The target is a DUF5659 domain-containing protein from Candidatus Roizmanbacteria.

Target sequence: MENTYRTKDLASAAMLIVKGHPMLQMEREAEICFFIFSSEQECERLSDQFFFGEVLVNARDYYEAMNRLKNKIFSYISYGKSHENTHIKQ

Starting nanobody, numbered sequentially along the chain: QVQLQESGGGLVQAGGSLRLSCTASGRTFSLGAMGWFRQAPGKEREFVATVNLRSGSTDYADSVKGRFTISRDNAKNTVYLQMNSLKPEDTAVYYCAASFMVYVRDEEDFDYWGQGTQVTVSS

The predicted pose of the binder on its target:
């Protein structure tokens, strides 16, 4: 995992998950969440293909991936890394 | 969508060994990591170990390094925790956890949880 692929595009991130690219982590910069994947060149190539409508995915899998990402975003904004210190001090 | 089932807990004397198993079932598509947490009575649940399901890379809490080994069998959707040189302070309920992310360590990073298996280490 020498290079990572970074995207703020939820649709691309969900597609990458369905195509078997595990998400490494999420990073927040100001009000934007970024999704971090390994295999930069492969993920970039696949994301470009996705932009041009050239990627096929199972519709149910894509729907589930989208929902998992949306739920994780909500969780991280509401609780996750920002509550780390409060949790420890309790 | 994903169910985790732990097994292998029990009573063991200090210095002994146990191996825990956790099998994932259901829609295990896109799982990135599985791991173990533990909770002793009256304490917060704490991280024990994780394994990256794609690469096999592992991470451990300092308190268990050198004594515990996490491993996986992707064909069976199962991860194992080999616990050696057990101490009374290892007594806890051990929970299997899974995430679709791979760089995970905090409790909130995990999406699915098992019901837990008791490990009791007697003096």
């Amino acid at each position: 995992m020498e290079n990572t692929y970074r995207t703020k595009d939820l649709a691309s991130a969900a597609m990458l998950i369905v195509k078997g690219h595990p998400m490494l982590q999420m990073e927040r910069e100001a009000e934007i969440c970024f999704f971090i994947f390994s295999s930069e060149q492969e993920c970039e190539r696949l994301s470009d293909q996705f932009f041009f409508g050239e990627v096929l995915v199972n519709a149910r899998d894509y729907y589930e991936a989208m929902n998992r990402l949306k739920n994780k975003i909500f969780s991280y904004i509401s609780y996750g890394k920002s509550h780390e210190n409060t949790h420890i001090k309790q | 969508q994903v169910q985790l089932q732990e097994s292998g807990g029990g009573l063991v004397q200090a210095g002994g060994s146990l191996r825990l198993s956790c099998t994932a079932s259901g829609r295990t598509f896109s799982l990135g990591a599985m791991g173990w947490f533990r909770q002793a009575p009256g304490k917060e649940r704490e991280f024990v170990a994780t394994v990256n399901l794609r690469s096999g890379s592992t991470d451990y809490a300092d308190s268990v390094k050198g004594r515990f080994t996490i491993s996986r069998d992707n064909a069976k959707n199962t991860v194992y925790l080999q616990m050696n040189s057990l101490k009374p302070e290892d007594t806890a309920v051990y929970y299997c956890a899974a995430s679709f992310m791979v760089y995970v360590r905090d409790e909130e990073d995990f999406d699915y949880w098992g019901q837990g298996t008791q490990v009791t280490v007697s003096s």

All structures and binding outcomes here are computed predictions, with no affinity measurements behind them.

Trial 1 makes F100L in CDR3 of the starting design, the first template. Under this variant, interaction with the target is predicted to be essentially unaffected. Phe100 rests against the target's Met23, Arg68, Leu69 and Lys72; leucine keeps Arg68 and reaches Ile17 instead of the others. An aromatic ring seems dispensable here. The template stays.

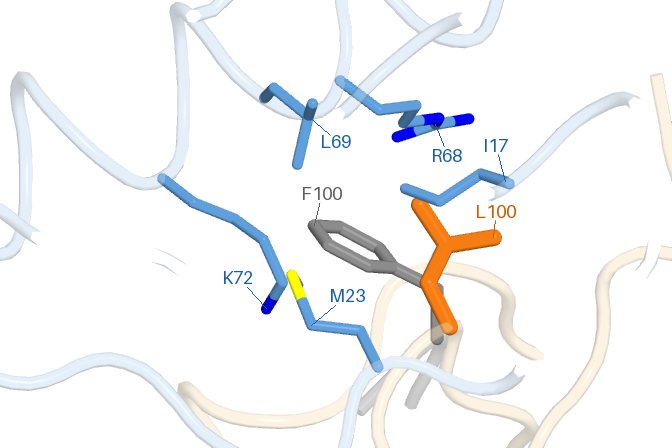
F100L near target Ile17, Met23, Arg68, Leu69 and Lys72, with the old side chain gray, the new one orange and target residues blue. Here and below, any dashes link polar atoms that lie close in one sampled model; only those that persist from model to model count as bonds in the text.

The binder with S30Q in CDR1 and M101F in CDR3, trial 2, is predicted to underperform the template badly. Ser30 hydrogen-bonds to the target's Arg68, and Met101 lies against its Met23, Gln25 and Lys72. The variant has no reliable placement. A rigid ring may fit poorly where flexible methionine sits, but the two changes cannot be separated.

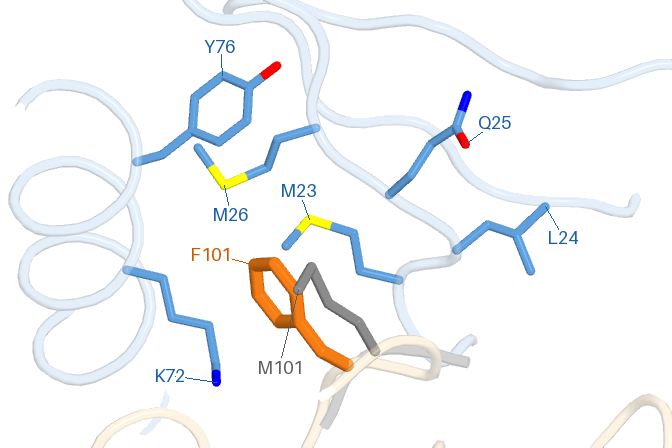
M101F with target Met23, Leu24, Gln25, Met26, Lys72 and Tyr76.

Trial 3 compares Y112L, at the end of CDR3, with the template, and its predicted binding is about equivalent. Tyr112 hydrogen-bonds to the target's Arg68, whereas leucine simply leans against it. Nonpolar contact apparently makes up for the bond. The change is not kept.

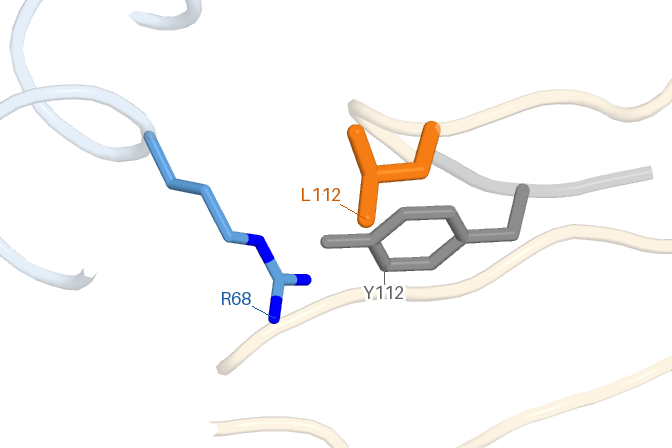
Y112L beside target Arg68.

In trial 4, D109N within CDR3 strongly disfavors binding in the model. Asp109 forms a salt bridge with the target's Lys81, a hydrogen bond with Tyr76 and a backbone hydrogen bond with Lys72. With asparagine, no convincing complex emerges. The shape is nearly the same, which points to the lost negative charge.

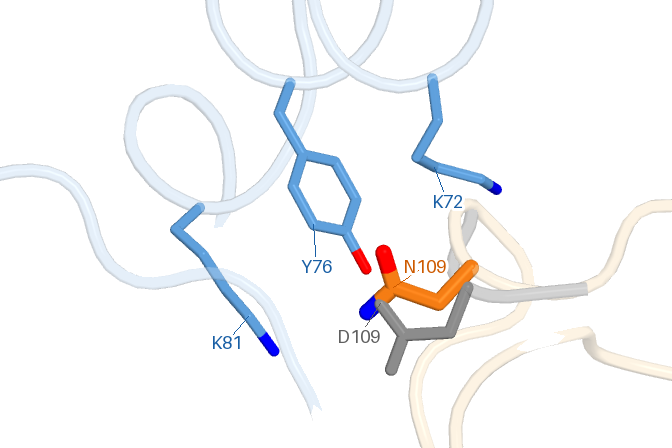
D109N laid onto the template's pose, with target Lys72, Tyr76 and Lys81.

If F29I is made in CDR1, as in trial 5, the binder is expected to bind about equally well. Phe29 touches the target's Val18 and Asp61; isoleucine meets Ile17 instead, and the binder shifts. Its Phe100 gains a backbone hydrogen bond to target Met23, while its Arg27 loses a salt bridge to target Glu64. Gains and losses seem to cancel, and the template stands.

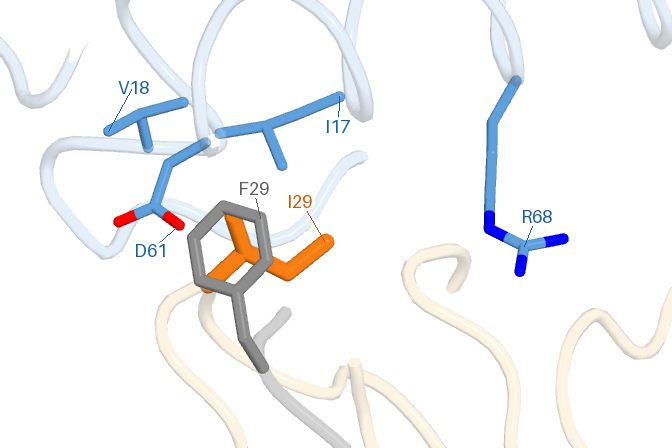
F29I with target Ile17, Val18, Asp61 and Arg68.

Trial 6 pairs F100M and D111V in CDR3. Under this variant, interaction is predicted to be heavily disfavored, and no dependable pose is found. The changes remove both the Phe100 ring and Asp111's salt bridge to the target's Lys72. Since position 100 tolerates leucine, the lost charge is the likelier cause, though neither change is tested alone.

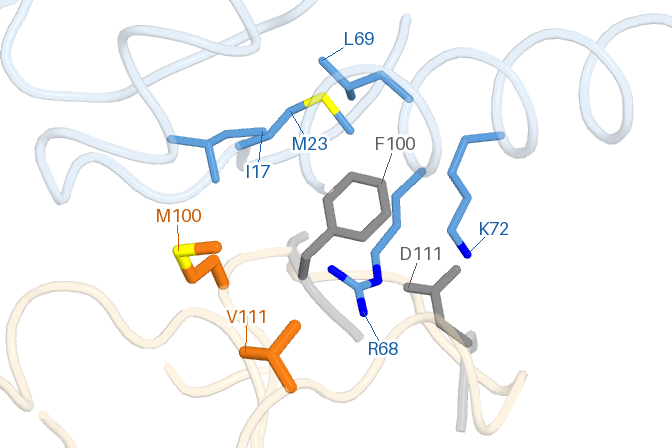
F100M and D111V with target Ile17, Met23, Arg68, Leu69 and Lys72.

In trial 7, the binder with F29Y and Y103N underperforms the template in the prediction. The first change adds a hydroxyl beside the target's Val18 and Asp61. The second removes a CDR3 ring that covers target Leu24 and Gln25, where the binder's backbone also bonds to Leu24. The variant's placement is uncertain, and either change could be responsible.

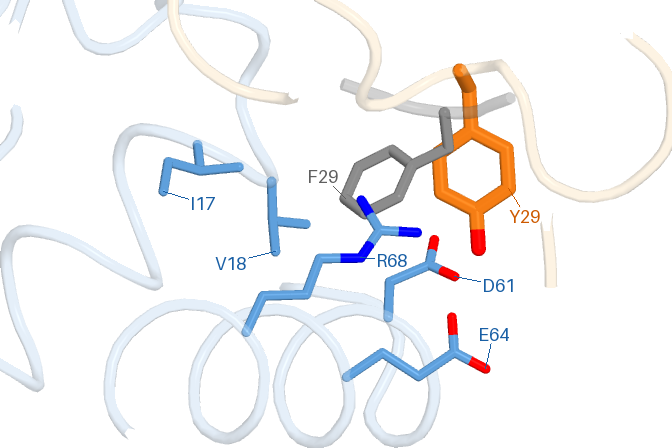
F29Y laid onto the template's pose, with target Ile17, Val18, Asp61, Glu64 and Arg68.

Trial 8 sets V102K in CDR3 against the template, and its computed binding is far worse. Val102 sits against the target's Pro22 and Leu24 and pairs backbone to backbone with Met23, on a strand. The lysine variant finds no trustworthy pose, plausibly because a long, charged side chain suits this nonpolar spot poorly.

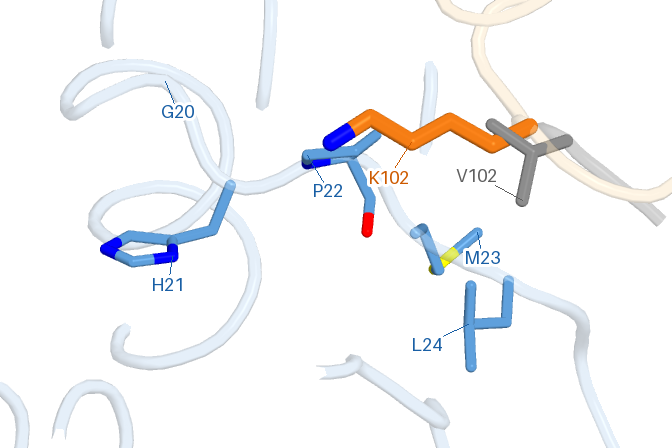
V102K laid onto the template's pose, with target Gly20, His21, Pro22, Met23 and Leu24.

D109S, the CDR3 change in trial 9, is predicted to disfavor binding sharply, and the complex cannot be modelled with confidence. Serine can still hydrogen-bond, but cannot replace aspartate's salt bridge to the target's Lys81. Together with asparagine, it suggests that polarity alone is not enough near these target lysines.

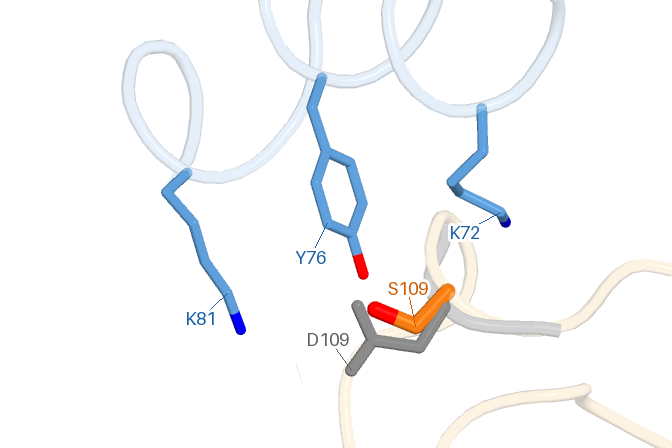
D109S laid onto the template's pose, with target Lys72, Tyr76 and Lys81.

If V102A is made, in trial 10, the binder is expected to bind much worse, again without a settled pose. Alanine offers less surface to the target's Pro22 and Leu24 and favors an extended backbone less than valine does. With lysine also faring poorly, the position seems to need compact, branched, nonpolar bulk.

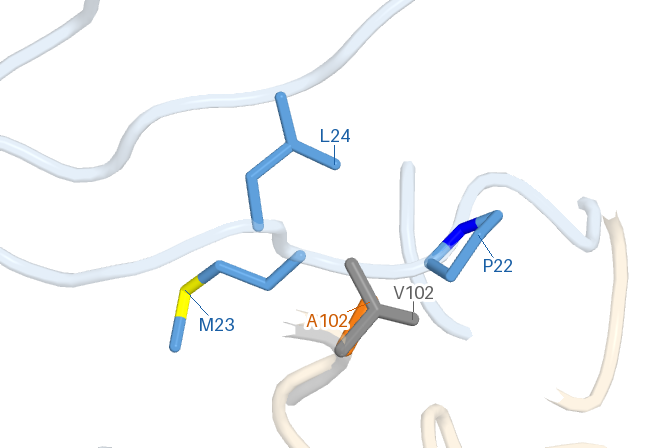
V102A laid onto the template's pose, with target Pro22, Met23 and Leu24.

Under the F100Q variant of trial 11, interaction is predicted to be disfavored. Glutamine still touches the target's Lys72 and adds a backbone hydrogen bond to Met23, but gives up phenylalanine's contacts with Arg68 and Leu69. The binder's Val102 also leaves target Pro22. A polar amide probably suits this largely greasy patch poorly.

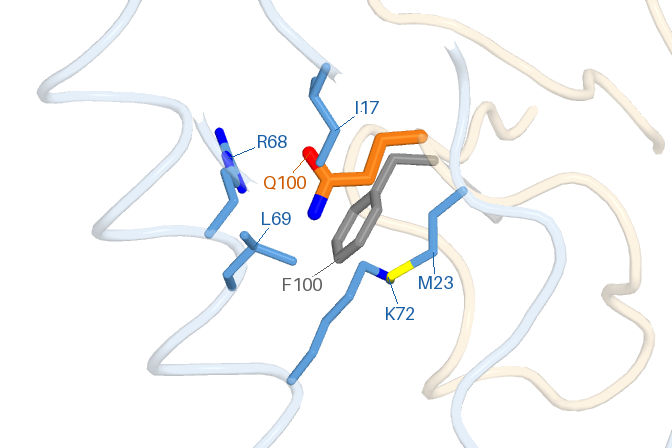
F100Q with target Ile17, Met23, Arg68, Leu69 and Lys72.

The binder with F29L and S30G, trial 12, roughly matches the template in predicted binding. Leu29 trades the target's Val18 and Asp61 for Gly20. Gly30 loses serine's hydrogen bond to target Arg68 and only grazes Ile17, Gly20 and Pro22. Neither original CDR1 side chain seems essential, and the template is unchanged.

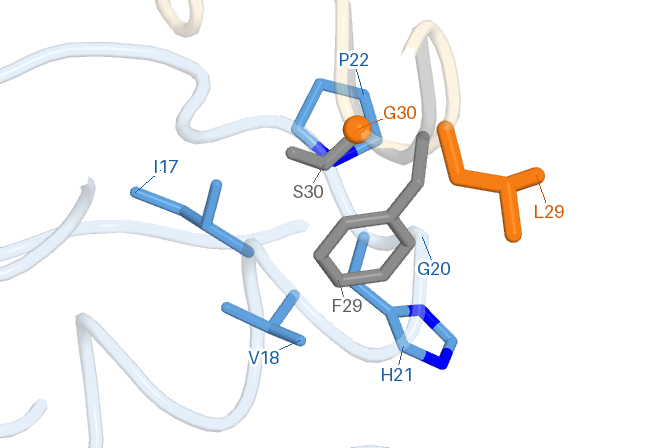
F29L and S30G, with the old binder laid onto the new pose, near target Ile17, Val18, Gly20, His21 and Pro22.

Trial 13 weighs F100I against the template, and its predicted binding is better. Isoleucine keeps phenylalanine's contacts with the target's Met23, Arg68 and Lys72 but not Leu69, and the binder's Glu108 loses a backbone hydrogen bond to target Lys72. The contacts do not explain the gain. Branching close to the backbone, which leucine lacks, may steady the loop. This variant becomes the template.

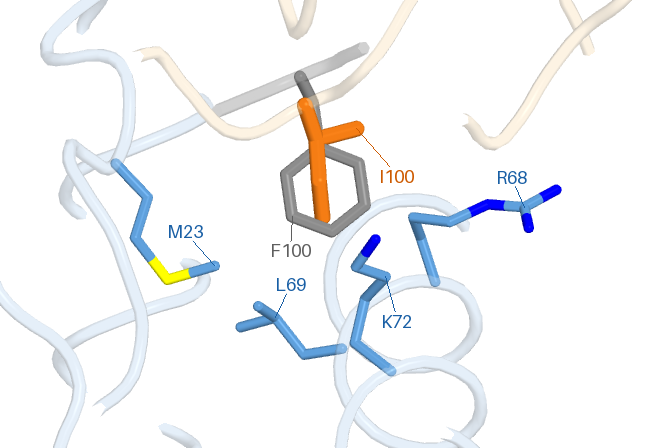
F100I with target Met23, Arg68, Leu69 and Lys72.

In trial 14, R27Q and S30L within CDR1 together favor binding in the model. In the current template, Arg27 forms a salt bridge with the target's Asp61 but lies close to the like-charged Arg60, and Ser30 only brushes Ile17. Gln27 hydrogen-bonds to target Asp61 without that repulsion, while Leu30 settles against the helix at Glu64 and Ala65. The binder's Ile100 reaches target Leu69, and its Tyr112 moves its hydrogen bond from target Arg68 to Glu64. Charge relief, added packing or both may help. Both changes enter the template.

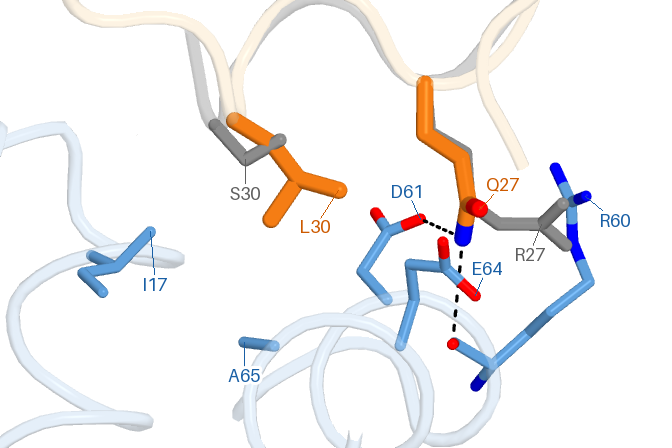
R27Q and S30L with target Ile17, Arg60, Asp61, Glu64 and Ala65.

If R54K is made in CDR2, in trial 15, the binder should bind about equally well, according to the prediction. Arg54 touches the target's Pro22 and hydrogen-bonds to the backbone of Gly20 in the same loop. Lysine keeps only the proline contact, so that bond appears to matter little. Arg54 stays.

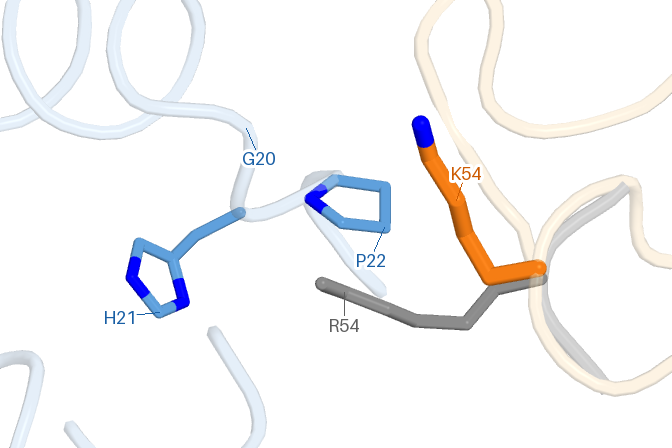
R54K with target Gly20, His21 and Pro22.

Under the F29R variant of trial 16, interaction is predicted to be favored. Phe29 lies against the target's Val18 and Asp61. Arginine keeps the Asp61 contact and adds a salt bridge to it, while the binder's Leu30 now reaches target Ile17 and Val18. The acid thus gains a charged partner and the nonpolar patch stays covered, which likely explains the result. F29R joins the template.

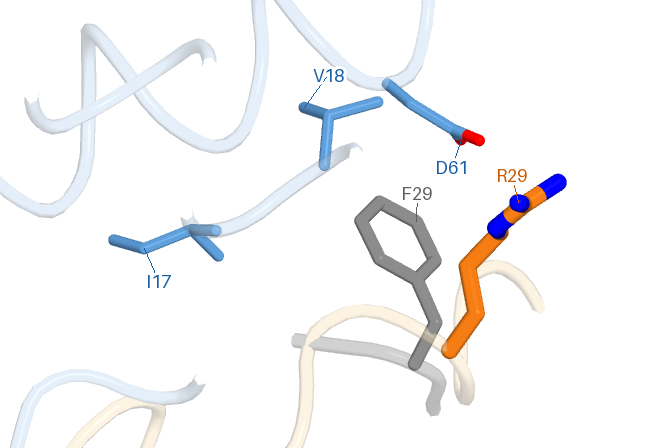
F29R with target Ile17, Val18 and Asp61.

The binder with E108V in CDR3, trial 17, is predicted to be about level with the template. Glu108 only skims the target's Lys72. Valine rests on target Ser75 and Tyr76, and the binder's Asp109 regains a hydrogen bond to Tyr76. These added contacts bring no clear benefit, and the change is dropped.

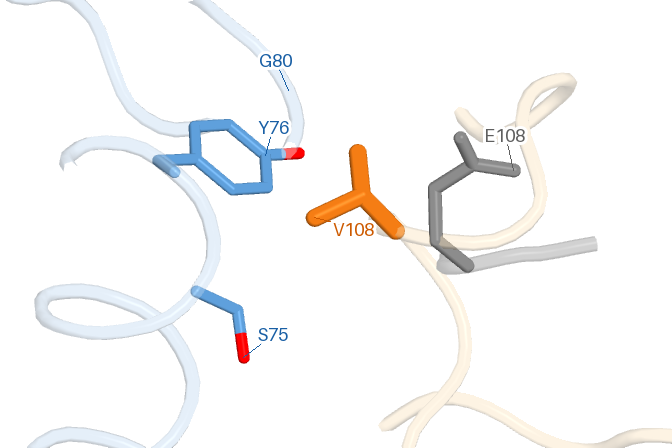
E108V with target Ser75, Tyr76 and Gly80.

Trial 18 tests M101L against the template, and its computed binding is worse. Met101 spans the target's Met23, Gln25 and Lys72, whereas leucine misses Gln25. Methionine's longer, unbranched chain probably fits better between the target's strand and helix, and it is retained.

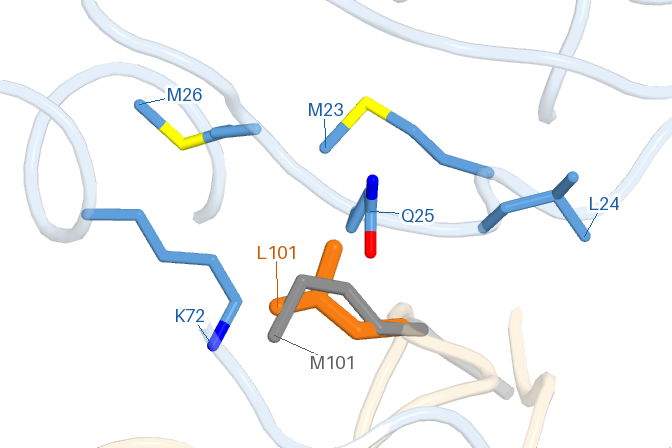
M101L with target Met23, Leu24, Gln25, Met26 and Lys72.

In trial 19, D106E within CDR3 has a roughly neutral influence on predicted binding. Asp106 has no lasting target contact in this template, and the longer glutamate just grazes the target's His87. Keeping the charge at a peripheral site seems to alter little, and the template stays.

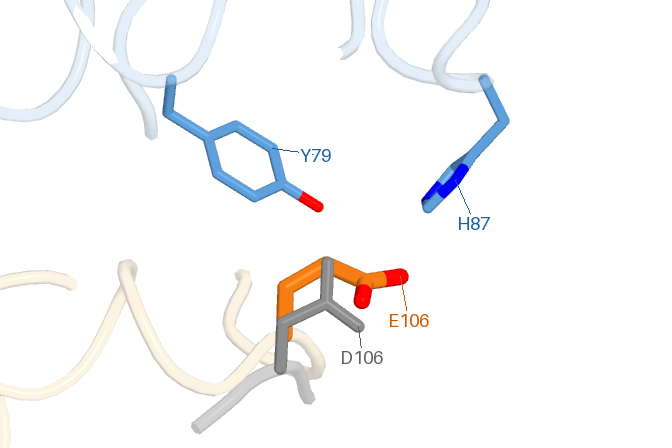
D106E with target Tyr79 and His87.

The best design is the trial 16 variant, carrying R27Q, F29R, S30L and F100I. It is predicted to bind far better than the start, with a confidently modelled interface.

Final sequence: QVQLQESGGGLVQAGGSLRLSCTASGQTRLLGAMGWFRQAPGKEREFVATVNLRSGSTDYADSVKGRFTISRDNAKNTVYLQMNSLKPEDTAVYYCAASIMVYVRDEEDFDYWGQGTQVTVSS

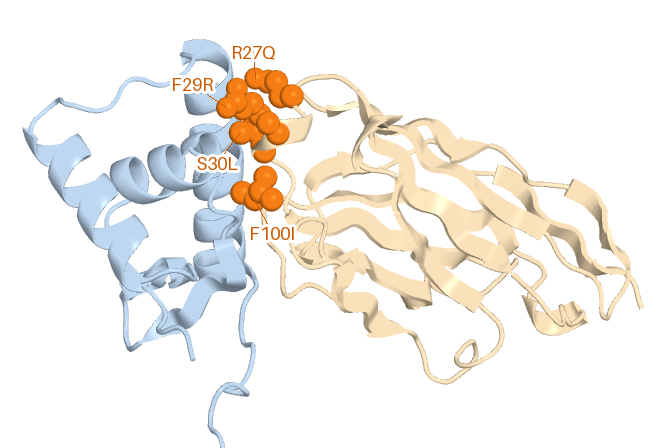
The whole final complex, with the target pale blue, the binder pale orange and side chains that differ from the start as orange spheres.

The predictions favor a binder whose CDR3 follows the target's strand, with Val102 and Tyr103 bonding to the backbone of target Met23 and Leu24. They favor isoleucine at binder position 100, against target Arg68, Leu69 and Lys72, methionine at 101 and valine at 102. Aspartates at binder positions 109 and 111, near target Lys72, are worth keeping, although Asp109 retains only its backbone bond in the final model and position 111 is never changed alone. In CDR1, they favor arginine at 29 to pair with target Asp61, alongside the combination of neutral glutamine at 27, near target Arg60, and leucine at 30, over target Ile17 and Val18. Binder positions 54, 106, 108 and 112 tolerate the substitutions tried. The changes to avoid are a polar amide at 100, leucine at 101, a smaller or charged residue at 102, and loss of the acid at 109.